Editing a minibinder against an HTH merR-type domain-containing protein

A tyrosine stands out from one helix of the target, an HTH merR-type domain-containing protein, with a proline and several positively charged side chains nearby.

Target sequence: MLTIGDLSRTTGVKVPTIRYYEQMGLLSPPERSEGNQRRYSKSEQERLSFIRHARDLGLTIEAIRELIELSQHPEKPCAEADKIAAEQLVTIRQKIERLKKLEAELERISTHCHSNQVRDCYVIRALANHDMCATEHD

Starting sequence of the 94-residue binder: SRELFEELAKNPKAREVVEKFIEEAKKYTDVDKADDVLLKYFLEFMKIALGPGPYTADEVEEAFEVFAALIAQDPEFVNFLKENNPELYELLFQ

Folding the sequences together gives this model.
């Protein structure tokens, strides 16, 4: 059995976030010790780690709730979980495409000639002018 | 965020929630009893700071940092926690 502090350290989830997830019903209410301290089982630690990983993948709280509920019904078809994952995959792919465009823009900007003063700096001018793609004005 | 802190520091509803938390938390030296009070007022604070939920983990953590920073503006309460409820002090400020 873990204290809330131990649970926080082992999962990397901060205490106020753990307490918020309890209020949202994503974690079971903890047991209380004789000294009225909250005690968490290994099962609760594993669930919190699952929630943290799902949050890191960008899933919404509601999507995480659905996945937890499905995990409690192993007889149900996996298609509902697959749909949740597939929708997030589309979202992630769109973010990757935007990041690839940003990478290309920074690469273009960073390889231009450097100047000694900020007023002549291509990096500063490119950021100030969003439409300054393939055009140089130096 | 500093911008959120400055906005909420002058928000009367946010200040009232912080003041009510401080008043109630003084009644306890046991962190688990005080933690129920903390959660109650922190949930109310998040509604003021962020609007209705649900919230992301980053939003909850940022809101808690601001809540704790506003509480820290009462040095008598901070000293009270250090002396009488060091576990709650750790939860708020570590």
């Amino acid at each position: 059995m873990l204290t809330i502090g131990d649970l926080s350290r082992t999962t990397g989830v901060k205490v106020p976030t753990i307490r918020y997830y309890e209020q949202m019903g994503l974690l079971s209410p903890p047991e209380r010790s004789e000294g009225n301290q909250r005690r968490y089982s290994k099962s609760e630690q594993e669930r919190l780690s699952f929630i943290r990983h799902a949050r890191d993948l960008g899933l919404t709280i509601e999507a995480i709730r659905e996945l937890i509920e499905l995990s409690q019904h192993p007889e149900k078809p996996c298609a509902e979980a697959d749909k949740i994952a597939a929708e997030q995959l589309v979202t992630i792919r769109q973010k990757i495409e935007r990041l690839k465009k940003l990478e290309a823009e920074l690469e273009r900007i960073s390889t231009h000639c450097h100047s000694n003063q900020v007023r002549d700096c291509y990096v500063i001018r490119a950021l100030a002018n969003h439409d300054m793609c393939a055009t140089e004005h130096d | 965020s500093r911008e959120l802190f400055e906005e909420l520091a002058k928000n009367p509803k946010a200040r009232e929630v912080v003041e009510k938390f401080i008043e109630e938390a003084k009644k306890y030296t046991d962190v688990d009893k005080a933690d129920d009070v903390l959660l109650k007022y922190f949930l109310e604070f998040m509604k003021i700071a962020l609007g209705p939920g649900p919230y992301t983990a980053d939003e909850v953590e940022e809101a808690f940092e601001v809540f704790a920073a506003l509480i820290a503006q009462d040095p008598e309460f901070v000293n009270f926690l250090k002396e009488n409820n060091p576990e709650l002090y750790e939860l708020l400020f570590q």

Every structure and binding outcome here is a prediction, with no experimental measurement behind it. All edits are to the binder, and each round is compared with the baseline, the best design so far.

Round 1. What do L39I, L43I and F64L do to the starting design?

Result: Computed binding goes down, and the edits are dropped. The original leucines, on binder helix 3, rest against target R19, Y20 and Q23, while F64, on helix 4, meets target P16. The variant cannot be placed reliably, so its contacts offer no explanation.

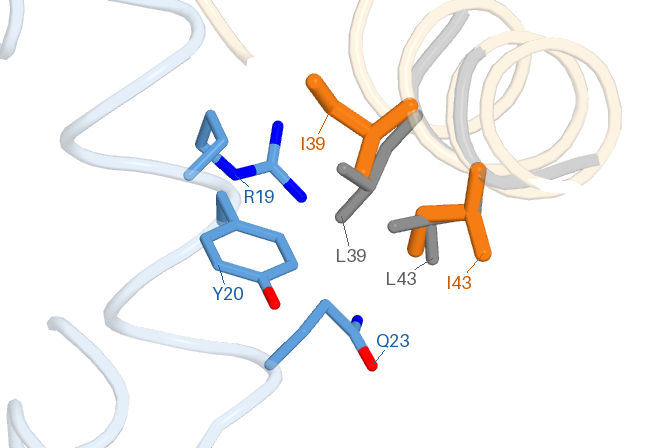
L39I and L43I, overlaid on the earlier pose, with old side chains gray, new ones orange, and target R19, Y20 and Q23 blue. Throughout, dashed lines are the polar contacts of just the one model drawn; only those that persist from model to model count as bonds in the text.

Round 2. What if F64L comes with Y55E and L91Q?

Result: The set is predicted to stabilize the complex greatly and becomes the baseline. Binder loop residue 55 leaves target Y20 for a backbone-to-backbone hydrogen bond with target I61. L64 touches target K14 as well as P16, and residue 91, on helix 6, stays on target V15. The pose shifts: binder P54 takes over at Y20 and binder E61 hydrogen-bonds to target T17. This new seating may outweigh the salt bridges that binder D35 loses.

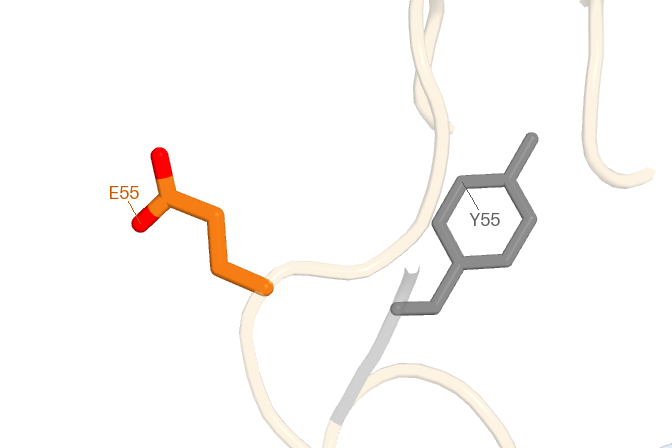
Y55E, with the old binder overlaid on the new pose and no target residue near enough to draw.

Round 3. How do L39E and E61D fare?

Result: Computed binding is about level, so the baseline stays. E39 adds salt bridges to target R19 and R38 and a hydrogen bond to target Q23. The shorter D61 keeps the polar links to target T17 and R55 but loses packing against them. Gains and losses may cancel.

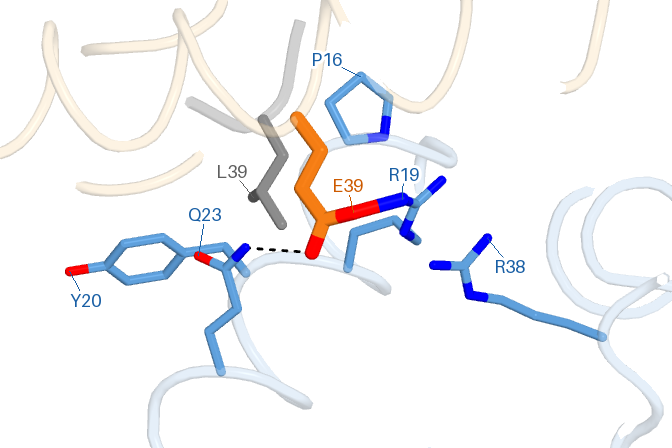
L39E beside target P16, R19, Y20, Q23 and R38.

Round 4. What follows from D32E, L39V and T56I?

Result: Predicted stability hardly changes, and nothing is kept. E32 trades a salt bridge with target R38 for a hydrogen bond to target Q37, V39 exchanges target Q23 for P16, and I56 only grazes the target. In the shifted pose, new packing elsewhere may offset the loop's lost backbone bond.

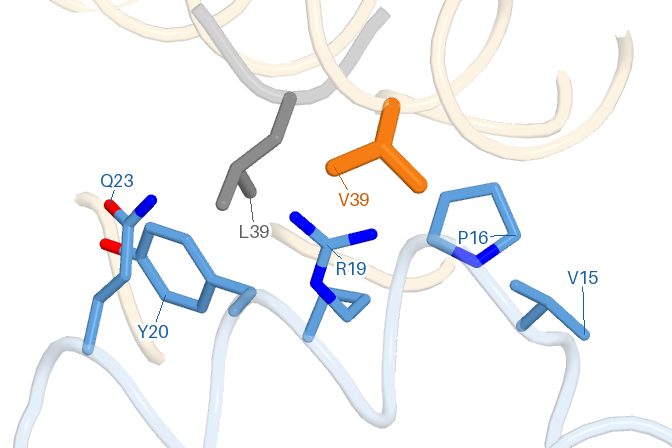
L39V with target V15, P16, R19, Y20 and Q23.

Round 5. What is the effect of P54F and L64F?

Result: The pair is computed to be strongly unfavorable and is discarded. F54 loses the proline's hold on target Y20. F64 still meets target K14 and P16, but binder E61 leaves target T17, perhaps displaced by the larger ring nearby.

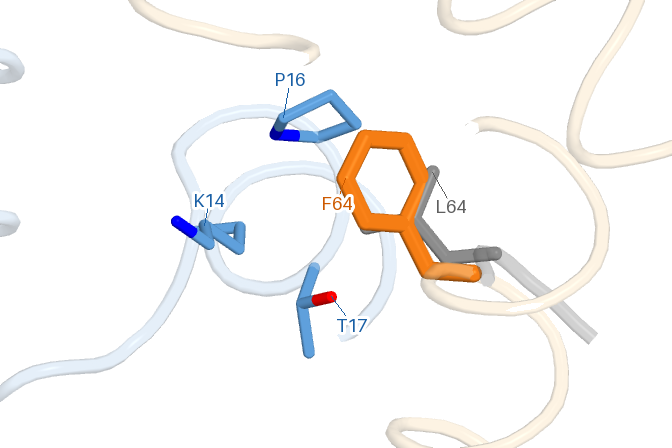
L64F with target K14, P16 and T17.

Round 6. How does the complex respond to L39M, E55Y and Q91L?

Result: Computed binding falls sharply, and the baseline stands. M39 and L91 touch more of the target, but Y55 returns to target Y20 and gives up the backbone bond to target I61. Binder P54 and E61 lose Y20 and T17 on the target, suggesting that the round 2 seating matters more than the extra packing.

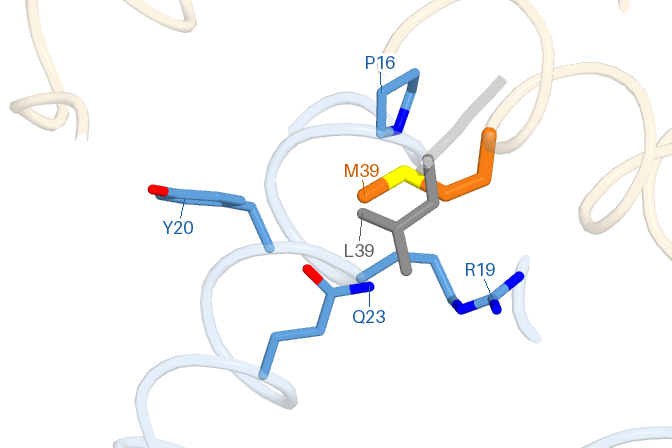
L39M among target P16, R19, Y20 and Q23.

Round 7. What do E3A and A57G change?

Result: Computed binding goes up, and both edits enter the baseline. Position 3 has no lasting target contact either way. G57, on helix 4, loses the alanine's packing on target R55, while binder V60 gains target T17 and binder E61 gains target K14. Removing the methyl group may let this helix settle, though neither edit is tested alone.

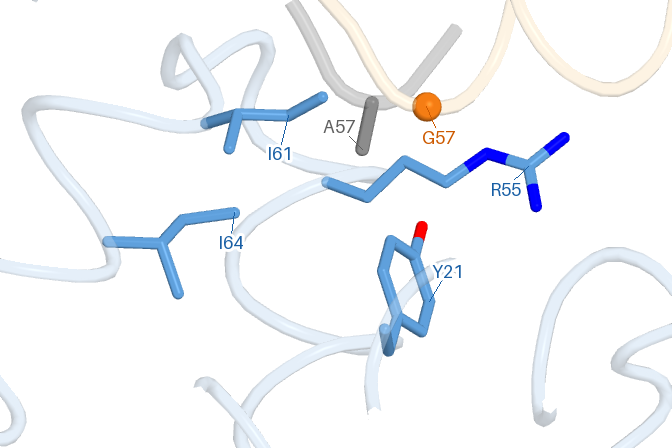
A57G near target Y21, R55, I61 and I64.

Round 8. What about D35M, L43I and M46I, all on helix 3?

Result: The set is computed to be roughly neutral and is left out. Both isoleucines preserve packing on target Y20, and M35 reaches target V15. Binder Q91 gains hydrogen bonds while binder D32 loses its salt bridge to target R38, plausibly an even exchange.

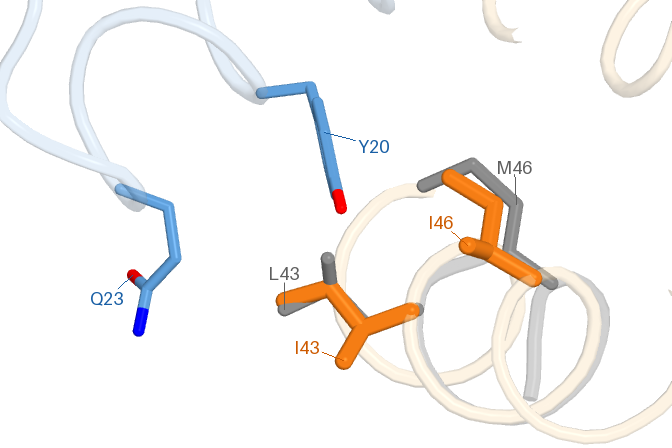
L43I and M46I with target Y20 and Q23.

Round 9. What happens when L43I is paired with E61D?

Result: Predicted binding holds about steady, leaving the baseline in place. I43 keeps target Y20 but not Q23. D61 loses target K14 yet retains the hydrogen bond to target T17 and the salt bridge to target R55, so either acid seems to serve.

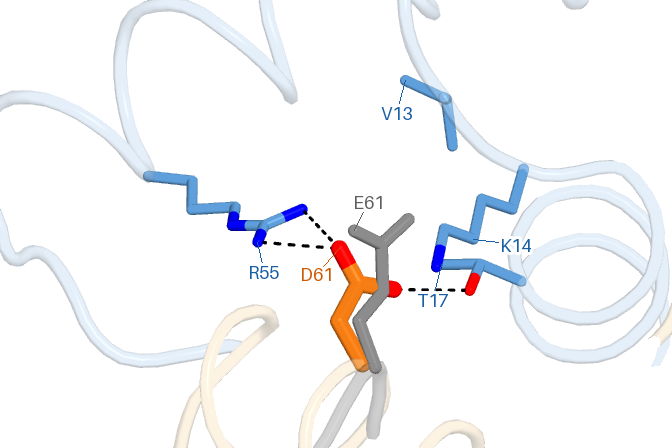
E61D with target V13, K14, T17 and R55.

Round 10. Where do F42W, E55I and V60Y lead?

Result: They are predicted to destabilize the complex and are dropped. W42 stays on target P16, and Y60 on target T17 and Y20. However, the backbone of I55 bonds to target R55 instead of I61, and binder P54 loses its packing. A dislodged loop is a likely cost.

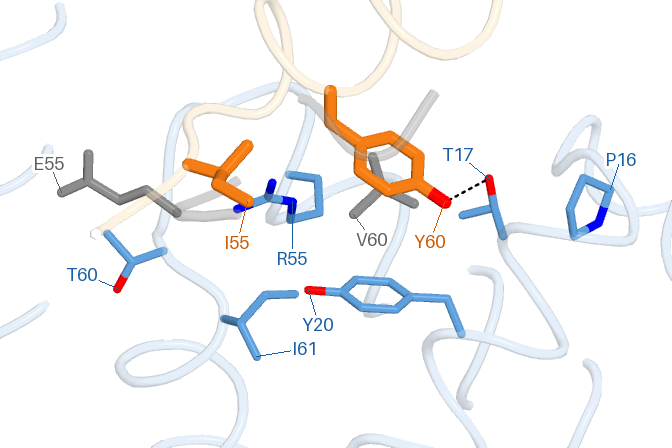
V60Y and E55I with target P16, T17, Y20, R55, T60 and I61.

Round 11. How do L39D, E61G and E65L compare with the baseline?

Result: Computed binding drops steeply, so none is kept. The edits replace a leucine lying against target R19 and remove two helix 4 acids that pair with target R55 and K14. Lost charge pairing may be responsible, but there is no dependable pose to check.

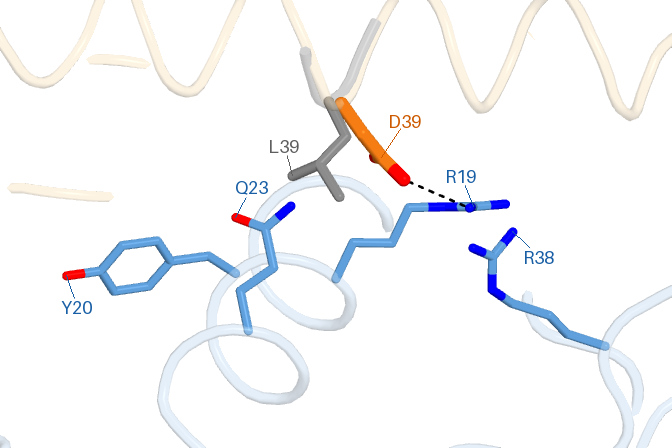
L39D with target R19, Y20, Q23 and R38.

Round 12. What comes of E55D and E61K?

Result: This pair is computed to be unfavorable and is set aside. D55 keeps the backbone bond to target I61. K61 loses the glutamate's links to target K14 and T17 and only brushes target R55. Reversing the charge between two basic residues is the likelier cause.

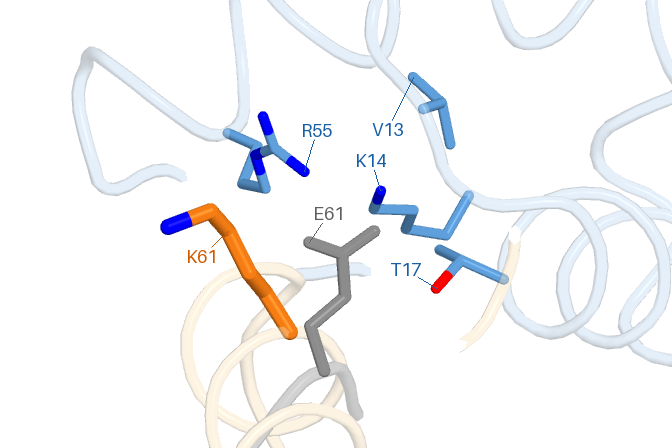
E61K with target V13, K14, T17 and R55.

Round 13. What do V60N, L64Y and E65W do on helix 4?

Result: Severe destabilization is predicted, and the baseline remains. Polar N60 loses the valine's packing on target T17 and Y20. Y64 and W65 both touch target K14, but the salt bridge from binder position 65 is gone. The pose shifts, possibly to fit the rings, and binder M46 and P54 also leave Y20.

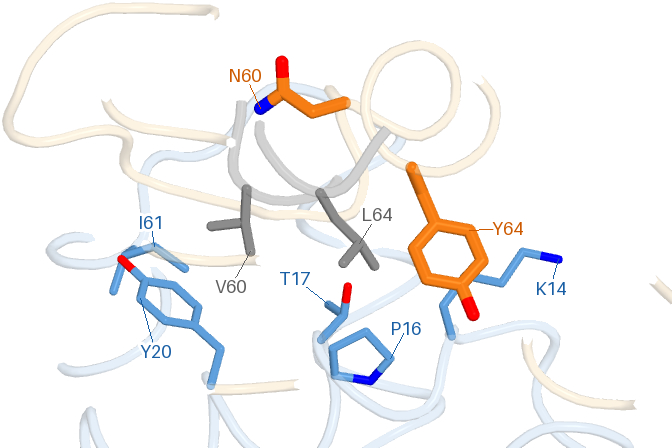
L64Y and V60N with target K14, P16, T17, Y20 and I61.

Round 14. How do L64H and Q91R turn out?

Result: Computed binding declines, and both are discarded. H64 keeps target P16 but loses K14, and binder L38 comes off P16. R91 stays on target V15. A polar ring and an added positive charge may suit this basic surface poorly.

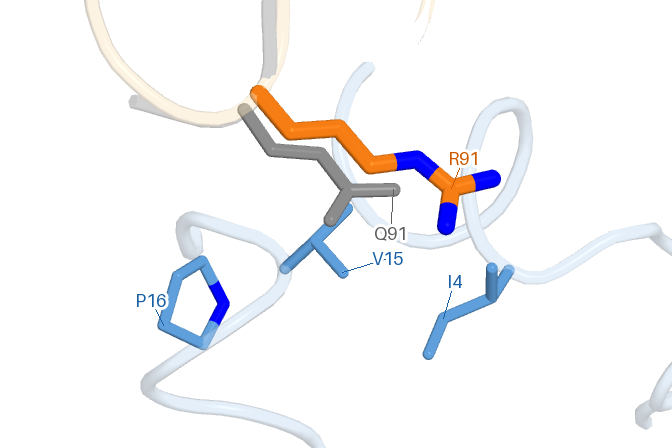
Q91R with target I4, V15 and P16.

Round 15. What is the outcome of L43I, L64A and E90A?

Result: The combination is computed to be favorable and becomes the baseline. I43 now only skims target Y20 and Q23, A64 keeps target K14 without P16, and residue 90 still hardly meets target R9. Binder D32, however, gains packing on target Q37 and backbone-mediated hydrogen bonds with target R38. Less bulk at position 64 may allow that fit.

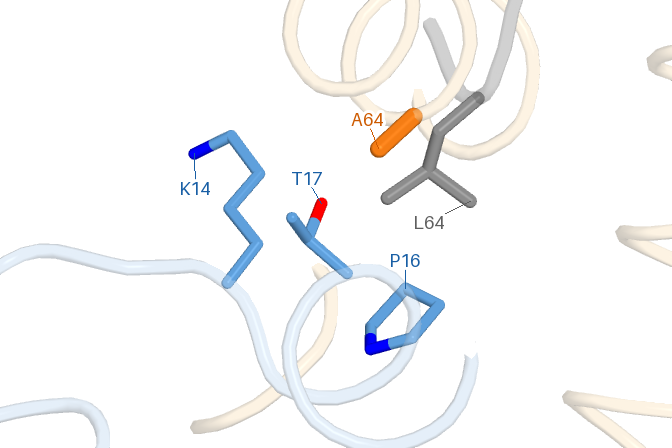
L64A with target K14, P16 and T17.

Round 16. What happens with L39I, A64F and Q91L?

Result: Computed binding goes down, and the edits are not adopted. I39 and L91 keep their target partners, R19 and V15, while residue 64 moves from target K14 to P16. Binder D32 loses part of its new grip and binder L38 leaves P16, again suggesting crowding by a ring.

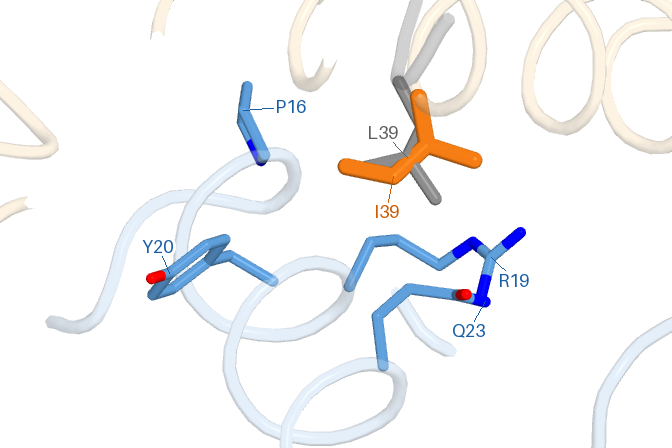
L39I with target P16, R19, Y20 and Q23.

The best design overall comes from round 15 and is predicted to bind far better than the start. It carries E3A, L43I, Y55E, A57G, F64A, E90A and L91Q.

Final sequence: SRALFEELAKNPKAREVVEKFIEEAKKYTDVDKADDVLLKYFIEFMKIALGPGPETGDEVEEAAEVFAALIAQDPEFVNFLKENNPELYAQLFQ

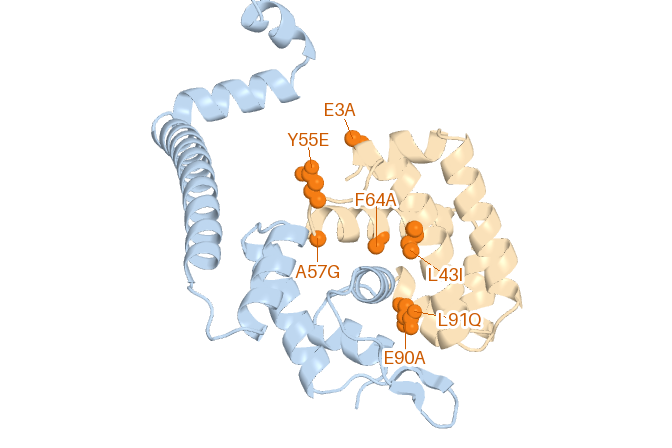
The whole final complex, with the target pale blue, the binder pale orange and side chains that differ from the start as orange spheres.

The predictions favor a nonpolar center bordered by acids. Binder L38 and F42 cover target P16, while binder M46, P54 and V60 surround target Y20. Around them, binder D32 and D36 pair with target R38 (D36 also with R19), binder D58 with target R55, and binder E87 with target R9. Binder position 61 does best as an acid that hydrogen-bonds to target T17, whereas position 39 appears to accept leucine, valine or glutamate.

They also favor a binder loop whose backbone bonds to target I61, as with E55, along with small residues at binder positions 57 and 64 and glutamine at 91. Because the edits come in groups, these preferences are inferences. On that basis, the choices to avoid in the binder are aromatic rings at 64, bulky hydrophobic residues at 54 or 55, asparagine or tyrosine at 60, and removal of the acids at 61 and 65.